User: The target is the HPr-rel-A system PqqD family peptide chaperone from Haliea.

Target sequence: MMHGWQLTSHDTLILEEVGDCVAVYSSATGETHLLDALPAEVLSCLSSGACLTHLELAVAVAEVADEPWENWQPQVCNVLERLASMQLVERFAR

Starting minibinder: MTFAELVRENINEFMRKNGMKLLPELGGFKALSENAVRIVFEVDGRIVRAYLSQDEGIVTIRIEPDEPAPDNERVRRELFFLFYRFFHKIGQ

This is the structural model for those sequences.
Amino acid sequence: MMHGWQLTSHDTLILEEVGDCVAVYSSATGETHLLDALPAEVLSCLSSGACLTHLELAVAVAEVADEPWENWQPQVCNVLERLASMQLVERFAR
Amino acid sequence: MTFAELVRENINEFMRKNGMKLLPELGGFKALSENAVRIVFEVDGRIVRAYLSQDEGIVTIRIEPDEPAPDNERVRRELFFLFYRFFHKIGQ
Repeated sequence: MMHGWQLTSHDTLILEEVGDCVAVYSSATGETHLLDALPAEVLSCLSSGACLTHLELAVAVAEVADEPWENWQPQVCNVLERLASMQLVERFAR
Repeated sequence: MTFAELVRENINEFMRKNGMKLLPELGGFKALSENAVRIVFEVDGRIVRAYLSQDEGIVTIRIEPDEPAPDNERVRRELFFLFYRFFHKIGQ
């Protein structure tokens, strides 16, 4: 079974692009996270409310980086788990 | 150079430039780890604790004014943007 990922409830997060970074404030934790590079791209892919698997995210990241998606799969998985530990994304069965 | 060392080397100028005063008597700057610091400072007559940490491409900022006040959310937001610009400038 492959899990989808999406942003934690839109009512708890405020996202802003600042320069080449993404800033996200969580009202659930009171914390603000400044994301660059891969975490920023992953969160940006989910910002529309999409529910995407780690494979779909790896493909999206790879397109931006102009690289094979297989190179990105482990790092995307790692980023998703870290973002989840910060309560920024949630995993769902699909 | 560790995240904590980078902040230590730049924090005094940042505080001075933005009208903020480290409060060493209340702990001031403290490296909690190589990747996390706590800063106690005064701005506009209020004492604020900021907790700053880094984990591979993510910097986390938590701003805690010491006293409850009706404008604390505005203060958090304003200080968050100041610290954001600080990290963006020194982070690379």

All structures and binding effects discussed here are computed, not measured.

Is the binder variant D55->H + I58->W predicted to be an improvement or a regression over the start?

Model: A large predicted regression. Binder D55, on strand 3, makes a salt bridge and a backbone hydrogen bond with target R82, while binder I58, on strand 4, rests against target P39 and M86. The variant has no reliable bound model. Losing the negative charge or crowding that hydrophobic patch with tryptophan could each be responsible.

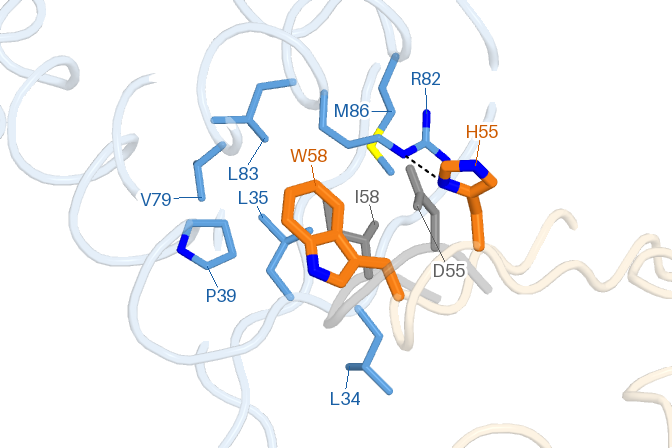
Binder D55->H + I58->W near target P39, R82 and M86, with old side chains gray, new ones orange and target residues blue. These views use one predicted model apiece and draw its polar contacts as dashes; the text counts only contacts that most of the models share.

User: Does T60->I + F81->G compromise predicted recognition of the target?

Model: Yes, predicted recognition suffers badly. Binder T60, on strand 4, touches target E31 and H33 and hydrogen-bonds to the latter, while binder F81, on helix 2, only grazes target E16. Isoleucine lacks threonine's hydroxyl and glycine can destabilize a helix, but no dependable complex emerges, and neither mutation can be singled out.

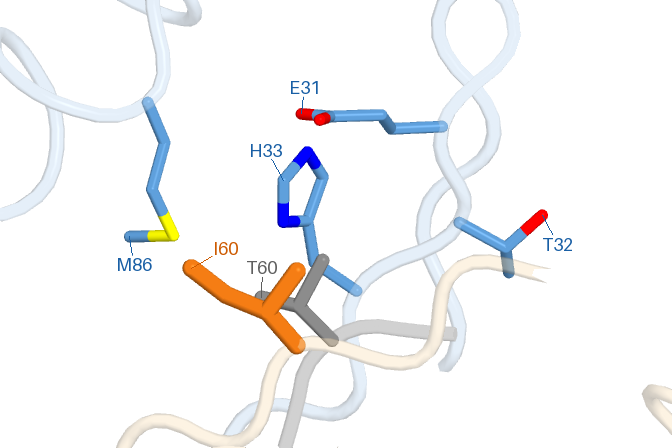
Binder T60->I beside target E31, T32 and H33.

User: Does modelled binding survive E56->R intact?

Model: No, it is predicted to weaken sharply. Binder E56 sits in the loop before strand 4 and has a backbone hydrogen bond with target R82. The new arginine cannot be placed with confidence, but repulsion between it and target R82 is a plausible cause.

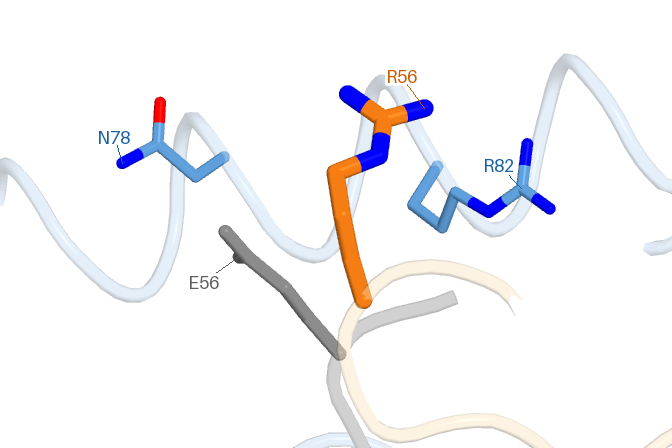
Binder E56->R with target N78 and R82.

User: Could R62->S boost the expected affinity?

Model: No, it is expected to reduce binding. Binder R62, on strand 4, hydrogen-bonds to the backbone of target T29 and lies against target E31. How the variant docks is uncertain, though serine is probably too short to keep those contacts.

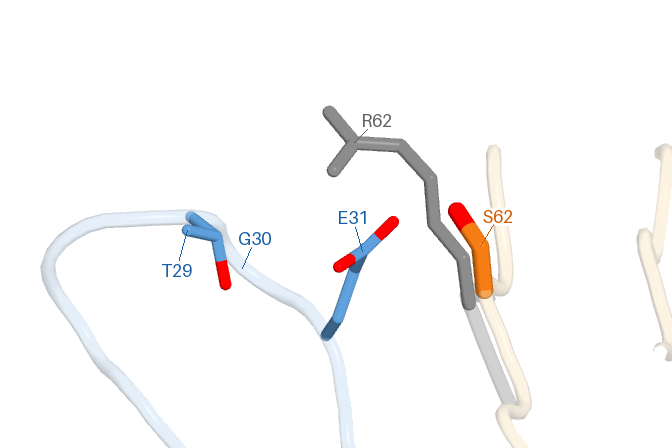
Binder R62->S next to target T29, G30 and E31.

User: Is I58->M a step forward or back for computed binding?

Model: A long step back in the predictions, with no trustworthy bound arrangement. Methionine is still hydrophobic, so the fit of binder I58 against target P39 and M86 may depend on shape. Isoleucine is branched and suits a strand, whereas methionine is longer and more flexible.

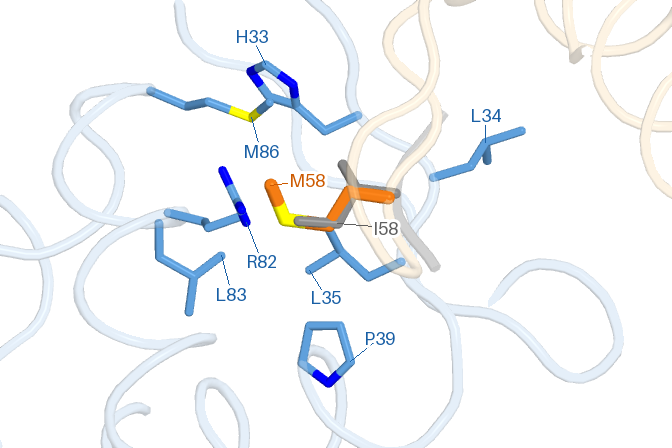
Binder I58->M among target L35, P39, L83 and M86.

User: Is I58->R + Y84->A predicted to impair recognition?

Model: Yes, predicted recognition is severely impaired, and the new contacts are unresolved. Arginine brings a charge to where binder I58 meets the nonpolar target P39 and M86. Alanine removes the helix 2 ring of binder Y84, which touches target V18 and L34 and hydrogen-bonds to the V18 backbone. Given the methionine result, the change at 58 could suffice to explain the loss.

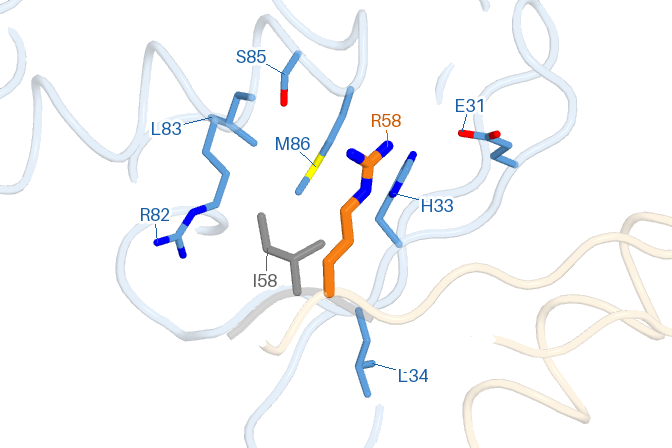
Binder I58->R near target H33, R82 and M86.

User: Does predicted binding hold up under E56->D?

Model: No, predicted binding weakens. Aspartate keeps the charge of binder E56 near target R82 but is one carbon shorter. Reach or loop geometry may matter, although the modelled complex is too uncertain to tell.

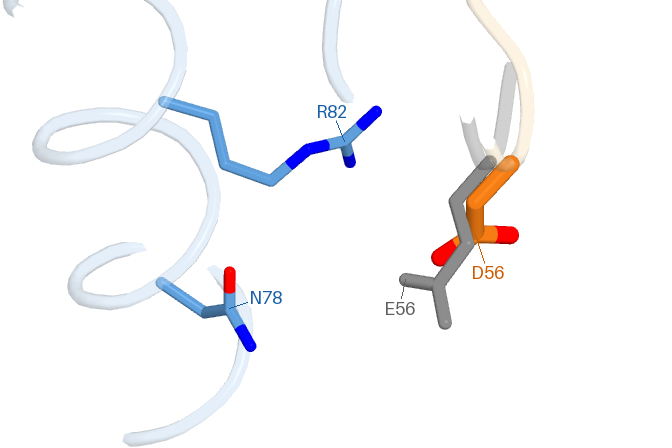
Binder E56->D with target N78 and R82.

User: Might Y84->W strengthen binding in the model?

Model: No, modelled binding stays about level. Tryptophan at binder position 84 still leans on target V18 and L34 but loses tyrosine's hydrogen bond to the V18 backbone, suggesting that this bond is dispensable. The starting design remains the current lead.

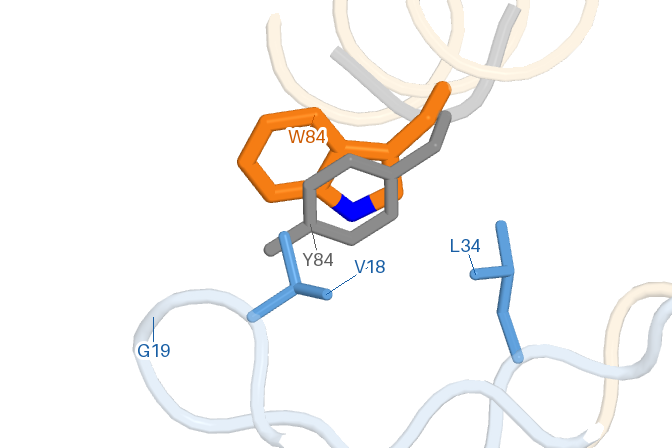
Binder Y84->W beside target V18, G19 and L34.

User: Is R62->K + Y84->L a predicted gain or loss against the current lead?

Model: Neither; it is predicted to perform on par. Like arginine, binder K62 reaches the backbone of target T29 and lies against target E31, consistent with a need for a long, basic side chain. Binder L84 trades the contacts with target V18 for one with A23 and keeps L34, while binder I61 loses contact with target L34.

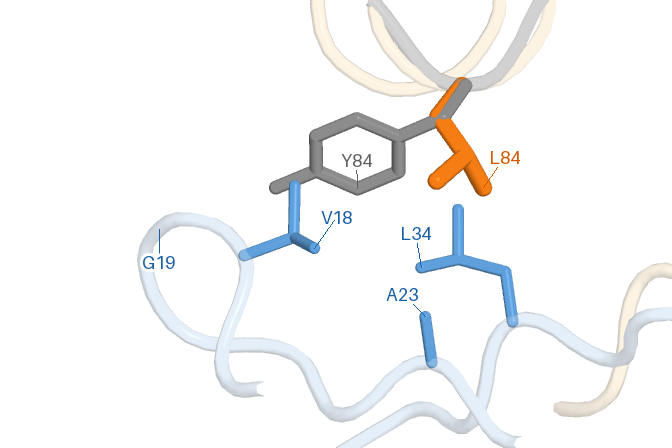
Binder Y84->L with target V18, A23 and L34.

User: Does Y84->M harm computed recognition?

Model: No, computed recognition is essentially unaffected. Binder M84 touches target A23 instead of V18 and L34, and binder I61 again parts from target L34. Position 84 appears to tolerate quite different hydrophobic side chains.

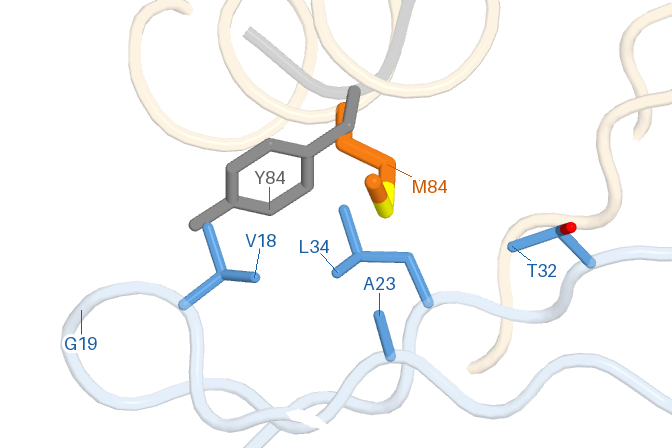
Binder Y84->M near target V18, A23 and L34.

User: Is binding expected to withstand G57->L?

Model: No, it is expected to fall steeply. Binder G57, in the loop, makes a backbone-to-backbone hydrogen bond with target D36. The variant yields no convincing complex, but a greasy side chain may be poorly suited to a spot near the charged target residues D36 and R82.

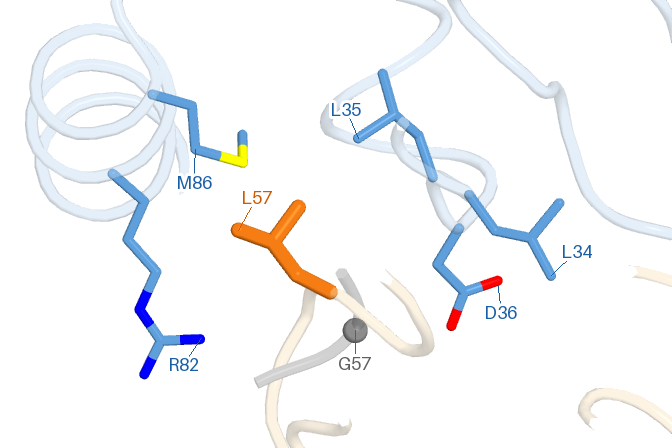
Binder G57->L beside target L35, D36 and R82.

User: Could G57->Y + E73->D raise the predicted affinity?

Model: No, predicted affinity drops, so the start is still the current lead. Tyrosine adds bulk where binder G57 bonds to target D36, and shortening binder E73, on helix 2, may break its hydrogen bond to target Y25. Without a credible bound structure, both explanations stay tentative.

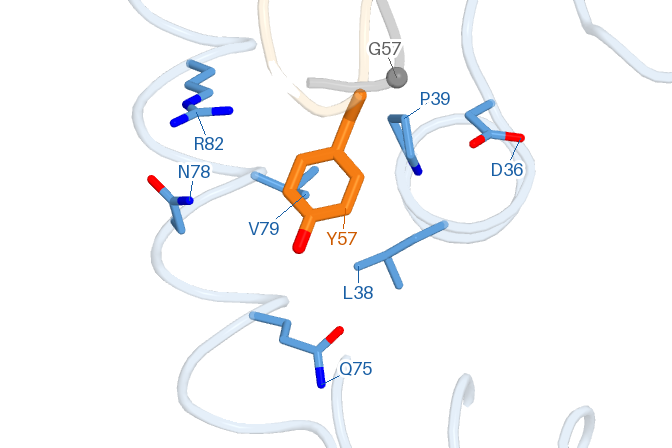
Binder G57->Y among target D36, P39 and R82.

User: For modelled binding, is G57->D an improvement or a regression?

Model: A large predicted improvement, and this variant becomes the current lead. Binder D57 keeps the backbone bond to target D36, and adds contact with target P39 and a salt bridge to target R82. That arginine loses its salt bridge with binder D55 and its backbone bond with binder E56, which now rests against it. Binder R77 also gains a salt bridge to target E16. A short acid at 57 seems to complement target R82 as leucine and tyrosine cannot.

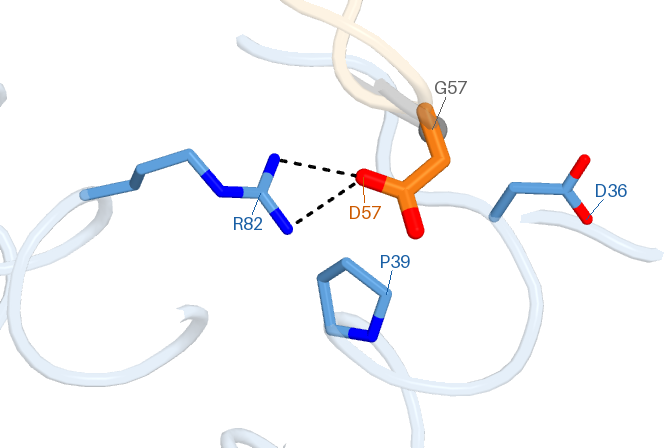
Binder G57->D with target D36, P39 and R82.

User: Does D57->H compromise predicted recognition relative to the current lead?

Model: Yes, predicted recognition is much poorer. Binder H57 keeps the backbone bond to target D36, adds another hydrogen bond to it, and touches target D36, A37 and P39, but loses the salt bridge to target R82. Binder D55 and R62 gain salt bridges to target R82 and E31 respectively, while binder R77 loses its bridge to target E16 and binder F81 leaves target V18. The added contacts apparently cannot replace a negative charge at 57.

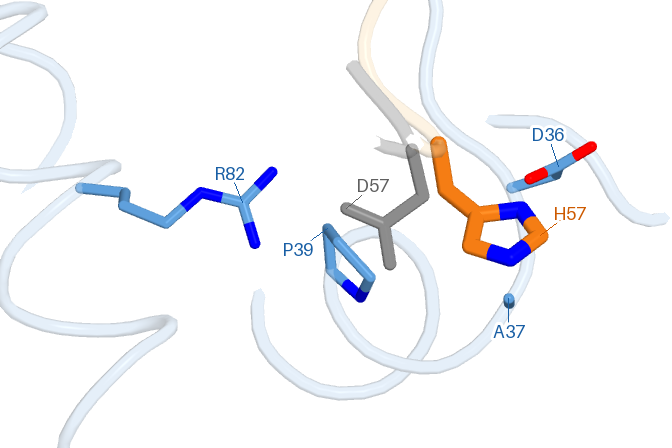
Binder D57->H beside target D36, A37, P39 and R82.

User: Does computed binding come through E56->R + I61->V intact?

Model: No, computed binding weakens greatly. In the current lead, binder E56 forms a salt bridge with target R82, and arginine puts a like charge there instead. On strand 4, binder V61 keeps the backbone bond to target T32 but loses isoleucine's contact with target L34. Binder D55 pairs with target R82 and binder E73 with target Y25, while binder R77 loses target E16. Repulsion fits the earlier E56->R result, though valine may contribute.

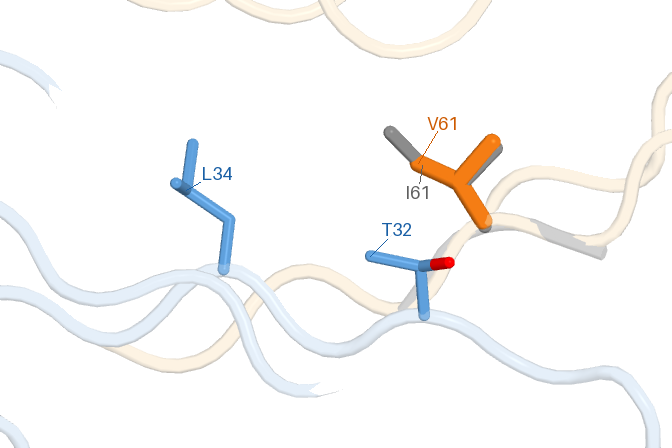
Binder I61->V next to target T32 and L34.

User: Could F80->G + Y84->A boost the expected affinity?

Model: Yes, expected binding rises substantially, making this the current lead. On helix 2, binder F80 lies against target A23, T32 and L34, whereas glycine only brushes T32. Binder A84 keeps contact with target L34 but gives up target V18.

The binder also shifts on the target. Binder D55 regains its salt bridge to target R82, binder I61 settles against target T32, and binder E73 hydrogen-bonds to target Y25. Binder V59 and I61 lose their packing with target L34, and binder R77 its bridge to target E16. Smaller side chains may let the helix seat better, but the contacts alone do not explain the gain, and neither mutation can take sole credit.

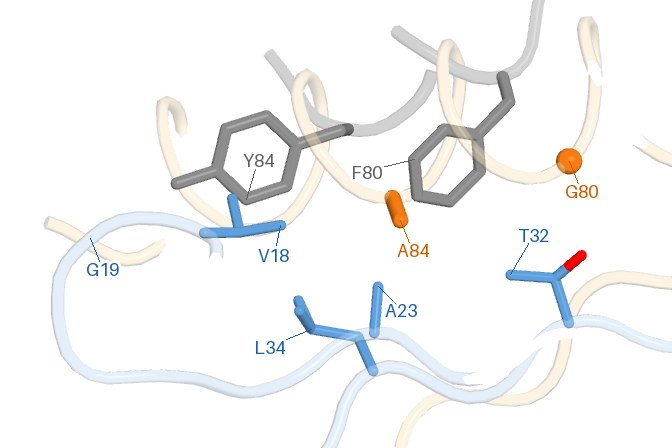
Binder F80->G + Y84->A near target V18, A23, T32 and L34.

User: Which design comes out best overall?

Model: The one carrying G57->D + F80->G + Y84->A, which has a confidently modelled interface and is predicted to bind far better than the start.

Its sequence: MTFAELVRENINEFMRKNGMKLLPELGGFKALSENAVRIVFEVDGRIVRAYLSQDEDIVTIRIEPDEPAPDNERVRRELGFLFARFFHKIGQ

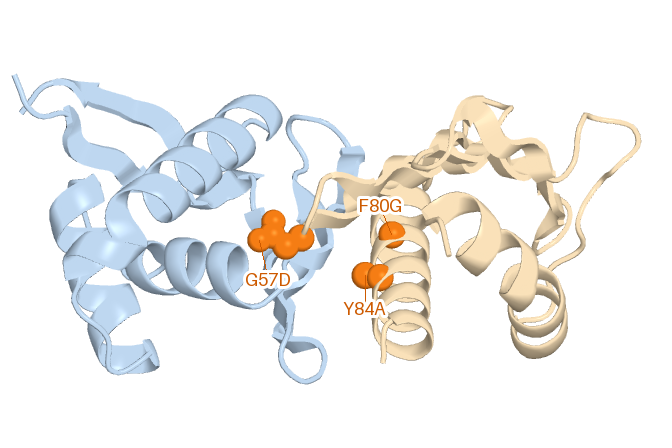
The whole final complex, with the target pale blue, the binder pale orange and the side chains that differ from the start as orange spheres.

User: What does this target want from a binder?

Model: The predictions favor an acidic cluster around target R82, with binder D55, E56 and D57 all forming salt bridges to it. Glutamate does best of the residues tried at 56, and aspartate at 57.

They also favor backbone pairing, from binder D57, V59 and I61 to target D36, L34 and T32. Along this stretch, binder I58 fits against target L35, P39 and M86, binder T60 hydrogen-bonds to target H33, and a long, basic residue at binder 62 lies against target E31.

On helix 2, small residues at 80 and 84 are favored as a pair. In that arrangement, binder E73 and R77 meet target Y25, and binder F81 covers target I14, E16, A23 and Y25. Binder R85 forms a salt bridge with target E16, and binder H88 reaches target V18, D20 and C21.

In the binder, the predictions argue against positive charge at 56, bulky residues at 57, replacing isoleucine at 58 and shortening 62 to serine. Losing T60 and F81 together is also disfavored, though their separate contributions are unknown.